Q: What is the target?

A: It is a bifunctional nuclease family protein from Halobacteriales, possibly just one domain of it. The binder is a nanobody of 124 residues.

Q: Here are the starting sequences, each numbered sequentially along its chain.

Target: MDVTIDAVRVAVTDEGPQPIVVLAPDDDEDVLPIFIRLEEGVSIARGMEAEDIGRPLTHDLLLDVMEELGGRVERVVVSELSNHTYIAELHVQTPRGETVIDARPSDSLALAARTGANVEVAEEVFEDGRQSRAQFDDLQDIRDVAEIGP

Nanobody: QVQLVESGGGLVQAGGSLKVSCAASGRTSDIFDMAWFRQAPGKEREFVSGIVKSWFKIYADSVKGRFTISRDNTKNTVSLQMDSLKPEDTAVYYCAAGEGQGLPGKRPDQYDYWGQGTQVTVSS

The predicted pose of the binder on its target:
């Protein structure tokens, strides 16, 4: 099913900030939240803002190398929840045809945010992890609590 | 690595309340989420409630509004306060813990660590 990166939220807890990337389908009141590390959330948020920070971050460098080799991110699929870990498929168009690379959702979403590639969630993964949007709408946006920069 | 020990089970009358607790020891800093499962005789182990860190809580529909999960990471404990108990809540209650970064899974095979269980019996 198709989703968008709705936001990167941060829960401020006694244990520190807990970033959460929120994936939202167009026609559902539920979302798929994925708990990620702070630096991963910062990278996704920077991709969504299309910020130019001077030095390339790892995800920017990865795209630069991919593009120099003739590759293009076609889509990202959050395809599996296994052992409390979400797994993503990065679908890349290359001069030799399509290839699929298993990746962390955080890395794949950081690339999708930068490229505008479609984001999909397997229906069984969405059903297994879906939560009410209302649980996340009052959380702070990562851009308001984290420095986005070198 | 991580050991989980449940306590607080017992016999209680329908409509009553009971609190079960789970103490974690070992490499507890790697634990991302904890959950309670239960298993009645002749049935499969089923999800009851889960908590990520100390704040994000999930409940099975059958217990929502009656059970409250809480977690104290400084004491490495998770607790389940069970109110308005019914005979159908009679089961062995198991504590589980996972190291992943997804939400608390609702399937037993998604958890790395398990306790031995504590019996909760609700008489009619």
């Amino acid at each position: 099913m198709d989703v968008t990166i709705d936001a990167v939220r941060v829960a401020v807890t006694d244990e520190g900030p807990q970033p959460i990337v929120v994936l939202a389908p167009d026609d559902d009141e539920d979302v798929l939240p994925i708990f990620i590390r702070l630096e991963e959330g910062v990278s996704i948020a920077r991709g969504m803002e299309a910020e130019d920070i001077g030095r390339p971050l790892t995800h920017d460098l990865l795209l630069d190398v991919m593009e120099e080799l003739g590759g293009r991110v076609e889509r990202v699929v959050v395809s599996e929840l296994s052992n409390h870990t979400y797994i993503a498929e990065l679908h890349v168009q290359t001069p030799r045809g399509e290839t699929v690379i298993d990746a962390r959702p955080s890395d794949s979403l950081a690339l999708a945010a930068r490229t505008g590639a479609n984001v999909e969630v397997a229906e069984e993964v969405f059903e297994d992890g879906r939560q009410s949007r209302a649980q996340f709408d009052d959380l702070q946006d990562i851009r308001d609590v984290a420095e986005i920069g070198p | 690595q991580v050991q989980l020990v449940e306590s607080g089970g017992g016999l209680v009358q329908a409509g009553g309340s009971l609190k079960v607790s789970c103490a974690a020891s070992g490499r507890t800093s790697d634990i991302f989420d904890m959950a309670w499962f239960r298993q009645a005789p002749g049935k499969e182990r089923e999800f009851v409630s889960g908590i990520v860190k100390s704040w994000f809580k999930i409940y099975a529909d059958s217990v929502k509004g009656r059970f409250t999960i809480s977690r104290d990471n400084t004491k490495n404990t998770v607790s389940l306060q069970m109110d308005s108990l019914k005979p159908e809540d009679t089961a062995v209650y198991y504590c589980a813990a996972g190291e992943g970064q997804g939400l608390p899974g609702k399937r037993p095979d998604q958890y790395d660590y398990w306790g031995q269980g504590t019996q909760v019996t609700v008489s009619s």

Where is the site?

A: It spans target strands carrying A11, I20 and F35, loops carrying E15, H84 and Q131, and helical residues including D128, Q135 and F136. All structures and binding outcomes here are computed, not measured. Each trial is compared with the baseline, the best design so far.

Q: The first trial changes L to G at position 103 and G to A at position 105, both in CDR3. What happens?

A: L103 rests against target P33, F35, G129 and Q131, while G105 grazes target H84. Predicted binding is improved, and both replacements enter the baseline. G103 makes little contact, but A105 packs against H84, as does binder F32. Binder G102 gains a backbone hydrogen bond to target F35, and binder P104 settles against that ring. Losing the leucine may let the loop lie closer, though neither replacement is tested alone.

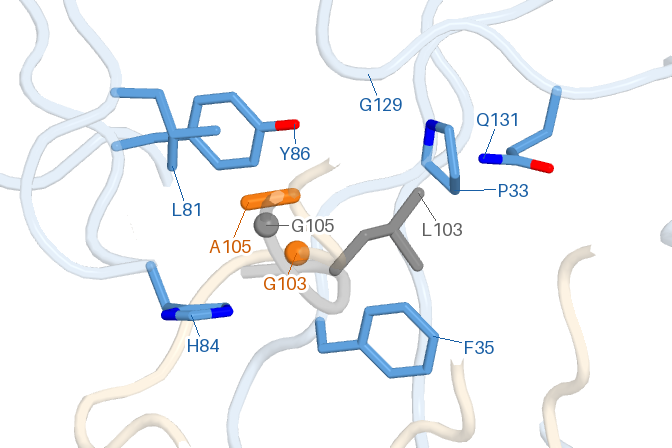
L to G at position 103 and G to A at position 105, with old side chains gray, new ones orange, and target residues including F35, H84 and Q131 blue. Dashes in these pictures mark polar contacts in a single prediction; the description keeps to bonds found in a majority of the models.

Q: What about W to H at position 55 with F to Y at position 56?

A: In CDR2, W55 covers target A11, T13, Q18, I20 and F35, and F56 meets target F35, Q131, Q135 and F136. The design is far less likely to bind, by the model, which cannot place it confidently. Both replacements add polarity against a largely hydrophobic patch, a plausible cause.

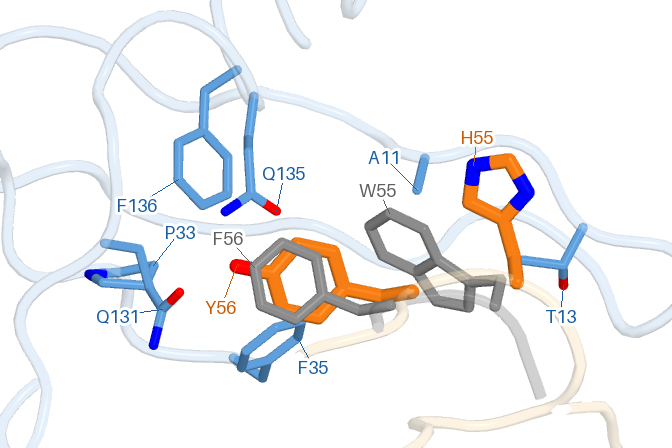
W to H at position 55 and F to Y at position 56, near target A11, T13, F35 and F136.

Q: And G to S at position 102 with Y to I at position 111?

A: G102 hydrogen bonds, backbone to backbone, with target F35 and H84, and Y111 leans on H84. Predicted binding is much weaker, with no reliable complex. Serine might hinder the close backbone approach, or isoleucine might be a poor substitute for a flat ring.

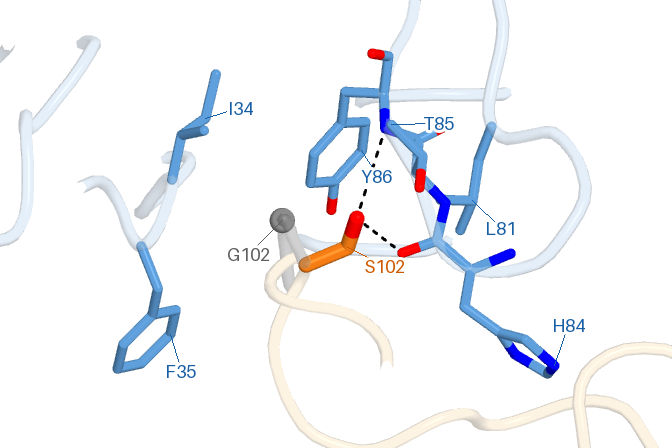
G to S at position 102, near target F35, H84 and Y86.

Q: Suppose Q goes to T at position 101, and Y to R at position 111?

A: Q101 brushes target F35, I36, R37 and H84 through Y86, while Y111 lies against H84. The modelled interface deteriorates sharply, leaving no trustworthy arrangement. Losing the tyrosine ring could matter, but so could adding a branched threonine.

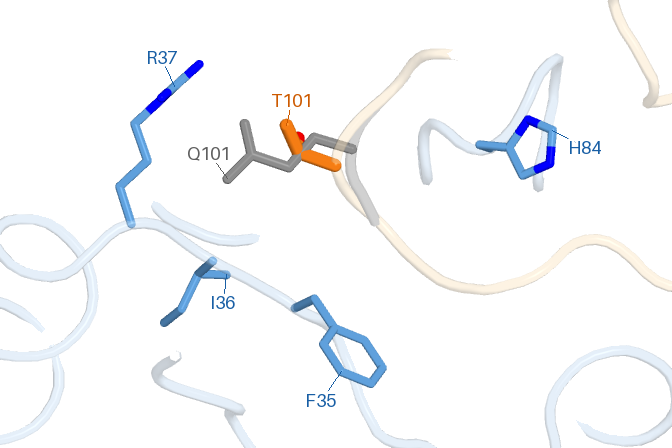
Q to T at position 101, near target F35, R37 and H84.

Q: How does Q to L at position 101 fare with G to L at position 102?

A: Q101 has only those light contacts, and G102 has its two backbone bonds. Predicted binding is reduced. L101 still touches little, and L102 packs against target H84 without either bond. Binder K53 gains packing with target E15, but binder F32 loses H84 and W55 loses target Q18. Added bulk probably disrupts the backbone pairing.

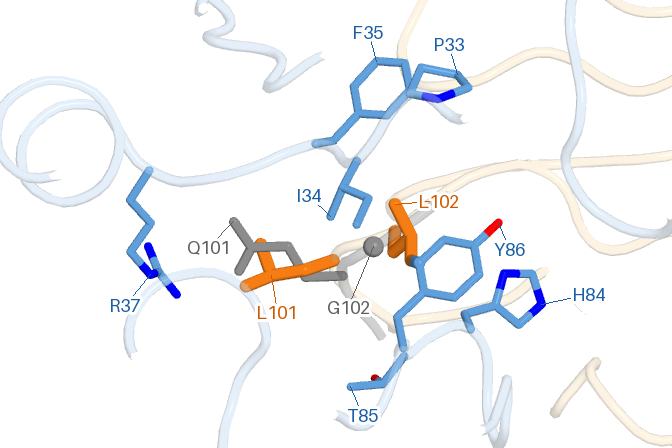
Q to L at position 101 and G to L at position 102, near target F35, R37 and H84.

Q: What follows from G to Y at position 98 with G to S at position 102?

A: G98 only skims target H84, while G102 bonds to the target backbone. By the model, binding becomes much less likely, and no dependable placement emerges. Either glycine may allow a loop shape that larger residues disfavor.

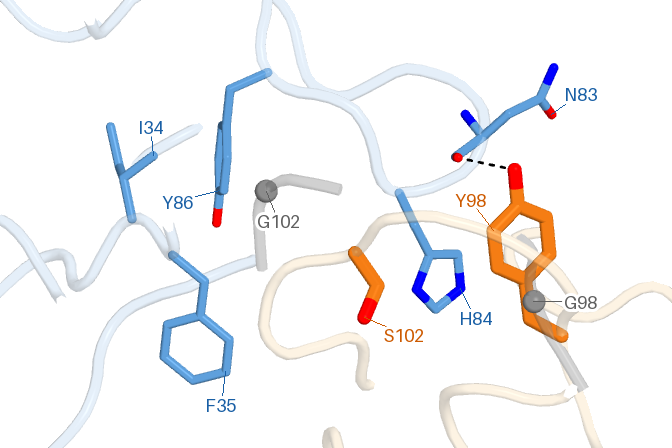
G to Y at position 98 and G to S at position 102, near target F35, N83 and H84.

Q: And G to P at position 98 alone?

A: G98 has just that faint contact with target H84. Predicted binding is greatly reduced, with no confident complex. So small a contact hardly explains this; proline's restricted backbone more likely distorts the base of CDR3.

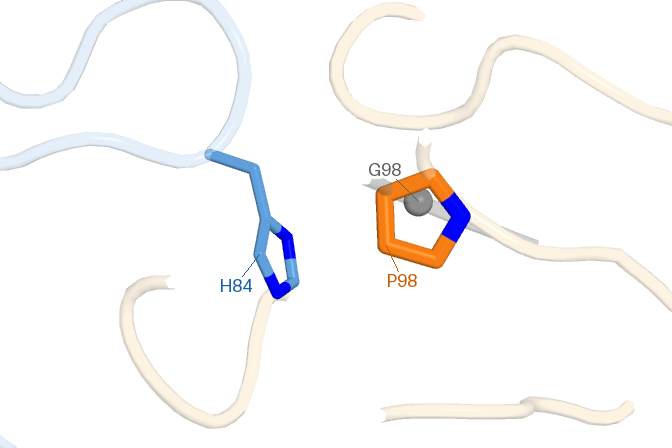
G to P at position 98, near target H84.

Q: What about F to P at position 56 with Y to P at position 111?

A: F56 sits among target F35, Q131, Q135 and F136, and Y111 against target H84. The modelled interface deteriorates severely, and the nanobody finds no convincing position. Two aromatic contacts are removed and two backbones constrained, so the cause cannot be separated.

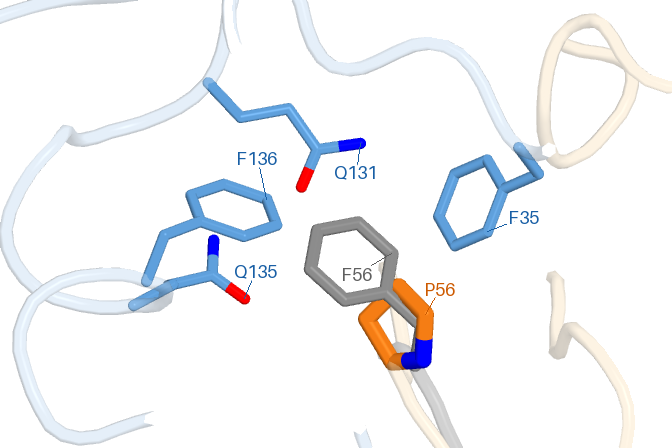
F to P at position 56, near target F35, Q131, Q135 and F136.

Q: Does K to R at position 53 matter?

A: K53, in CDR2, lightly touches target E15 and Q18. Predicted binding is essentially unchanged, so the baseline keeps lysine. R53 hydrogen bonds to Q18, but such a bond may gain little over bonding with water.

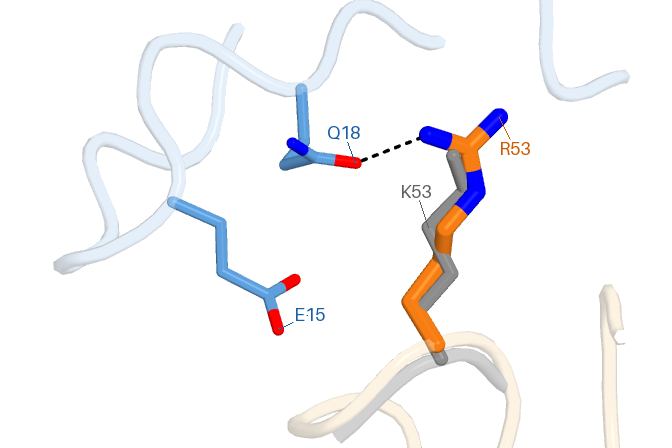
K to R at position 53, near target E15 and Q18.

Q: What happens with I to T at position 58 and Q to S at position 101?

A: I58, in CDR2, presses on target Q131, and Q101 loosely borders target F35 and H84, among others. The model finds this design more likely to bind, and both replacements are kept. T58 scarcely reaches Q131, while S101 pairs its backbone with that of H84. Binder E99 and Q110 also gain hydrogen bonds to H84. A shorter side chain at 101 may help CDR3 settle, though the credit cannot yet be divided.

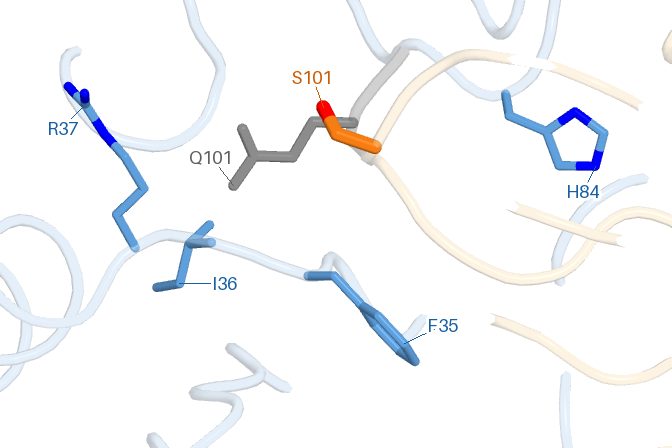
Q to S at position 101, near target F35, R37 and H84.

Q: And D to E at position 33 of the binder?

A: D33, in CDR1, both hydrogen bonds to and packs against target H84. Predicted binding is much stronger, and E33 joins the baseline. It makes the same kinds of contact, so those alone do not explain the gain. The extra methylene may let the carboxylate meet the histidine with better geometry.

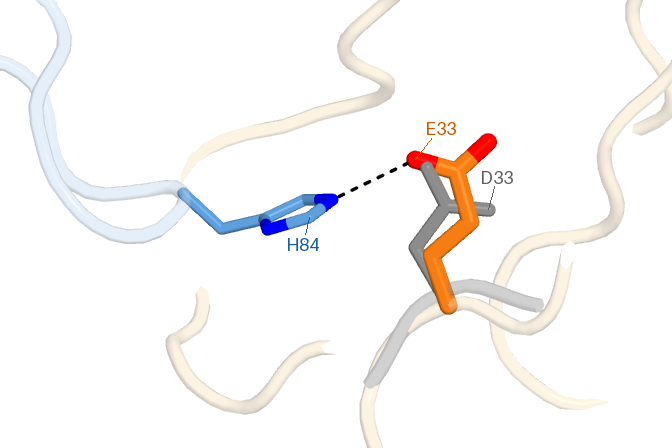
D to E at binder position 33, near target H84.

Q: How about G to L at position 102 with P to L at position 104?

A: G102 bonds to the backbone at target F35 and H84, and P104 rests on target F35 and Q131. Predicted binding is far weaker, and the model offers no credible complex. Leucine at 102 accompanied a milder loss earlier, so changing the proline as well may compound the disturbance.

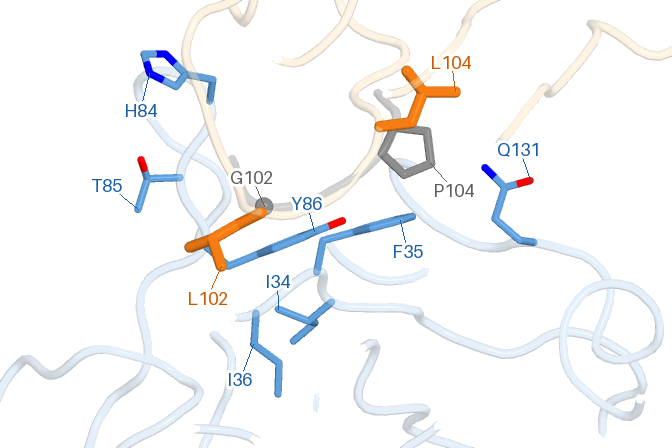
G to L at position 102 and P to L at position 104, near target F35, H84 and Q131.

Q: What does P to L at position 104 do by itself?

A: P104 lies against target F35 and Q131. The modelled interface deteriorates, though less than with the pair. L104 keeps both contacts, and binder G103 gains a backbone bond to target H84. However, binder E99 and S101 lose their bonds to H84, and K106 loses its bond to the backbone of target R130. Proline's rigidity probably keeps the loop aligned.

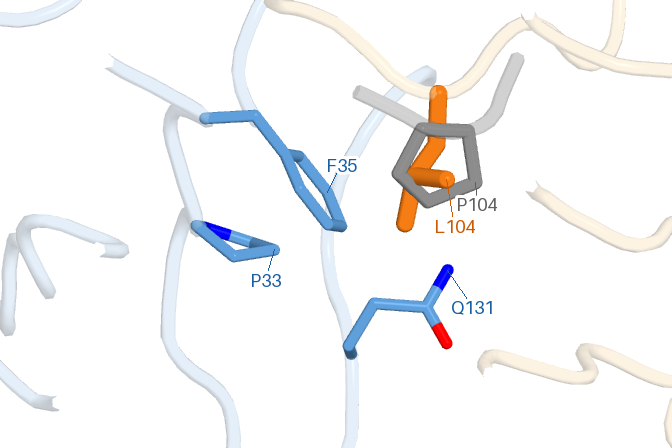
P to L at position 104, near target P33, F35 and Q131.

Q: What if T goes back to I at position 58?

A: T58 is only just in contact with target Q131. The design is less likely to bind, by the model. I58 packs against Q131 again and binder K53 gains a hydrogen bond to target Q18, so added contacts do not predict the result. This isolates a preference for threonine, perhaps because a small polar group better suits the neighboring glutamine.

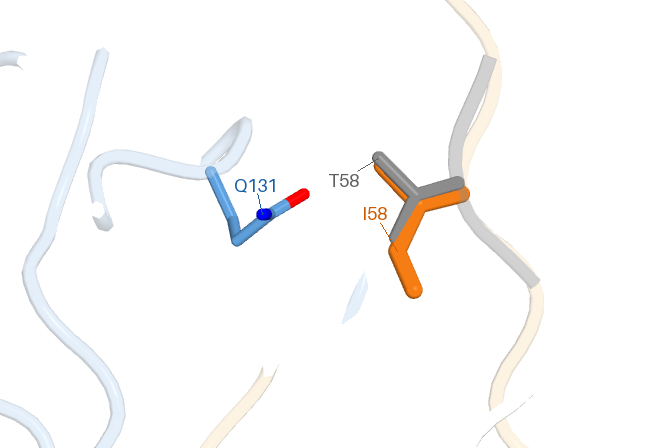
T to I at position 58, near target Q131.

Q: And F to W at position 56?

A: F56 contacts target F35, Q131, Q135 and F136. Predicted binding is weaker. W56 retains three of these partners but loses Q131, suggesting that the larger ring fits less well.

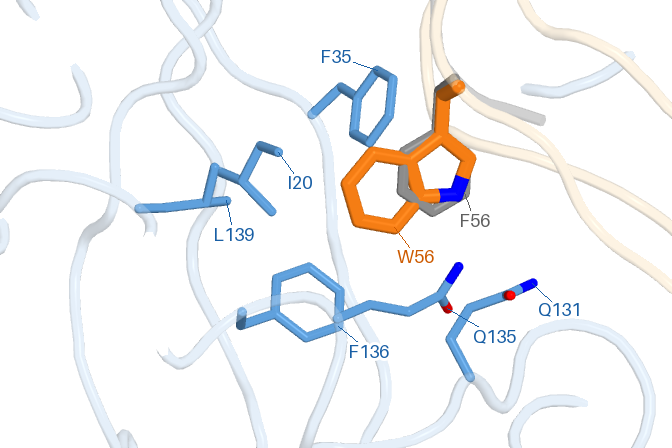
F to W at position 56, near target I20, F35, Q131, Q135 and F136.

Q: Which design is best overall?

A: It is the baseline carrying E33, T58, S101, G103 and A105. Its modelled interface is confident, and predicted binding is much stronger than at the start.

Final nanobody: QVQLVESGGGLVQAGGSLKVSCAASGRTSDIFEMAWFRQAPGKEREFVSGIVKSWFKTYADSVKGRFTISRDNTKNTVSLQMDSLKPEDTAVYYCAAGEGSGGPAKRPDQYDYWGQGTQVTVSS

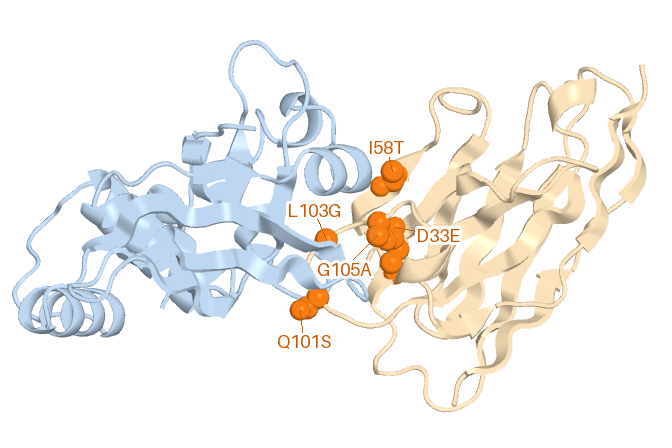
The final complex, with the target pale blue, the binder pale orange, and side chains that differ from the start as orange spheres.

Q: What does this target want from a binder?

A: The predictions favor hydrophobic cover around target F35, supplied by binder F32, V52, W55, F56 and P104, with phenylalanine preferred to tryptophan at 56. Around target H84, they favor glutamate at binder position 33 and a compact CDR3 whose backbone can form hydrogen bonds, with S101, G102, G103 and A105, although these small residues are not tested singly. Binder Y111 packs against H84, Q110 bonds to the nearby target backbone, and R107 forms a salt bridge with target D128.

Threonine is favored over isoleucine at binder position 58, while 53 accepts lysine or arginine. The predictions argue against proline at 98 and leucine at 104. Every design replacing W55, G102 or Y111 is also predicted to bind less well, though each carries a second replacement, so those residues are best kept.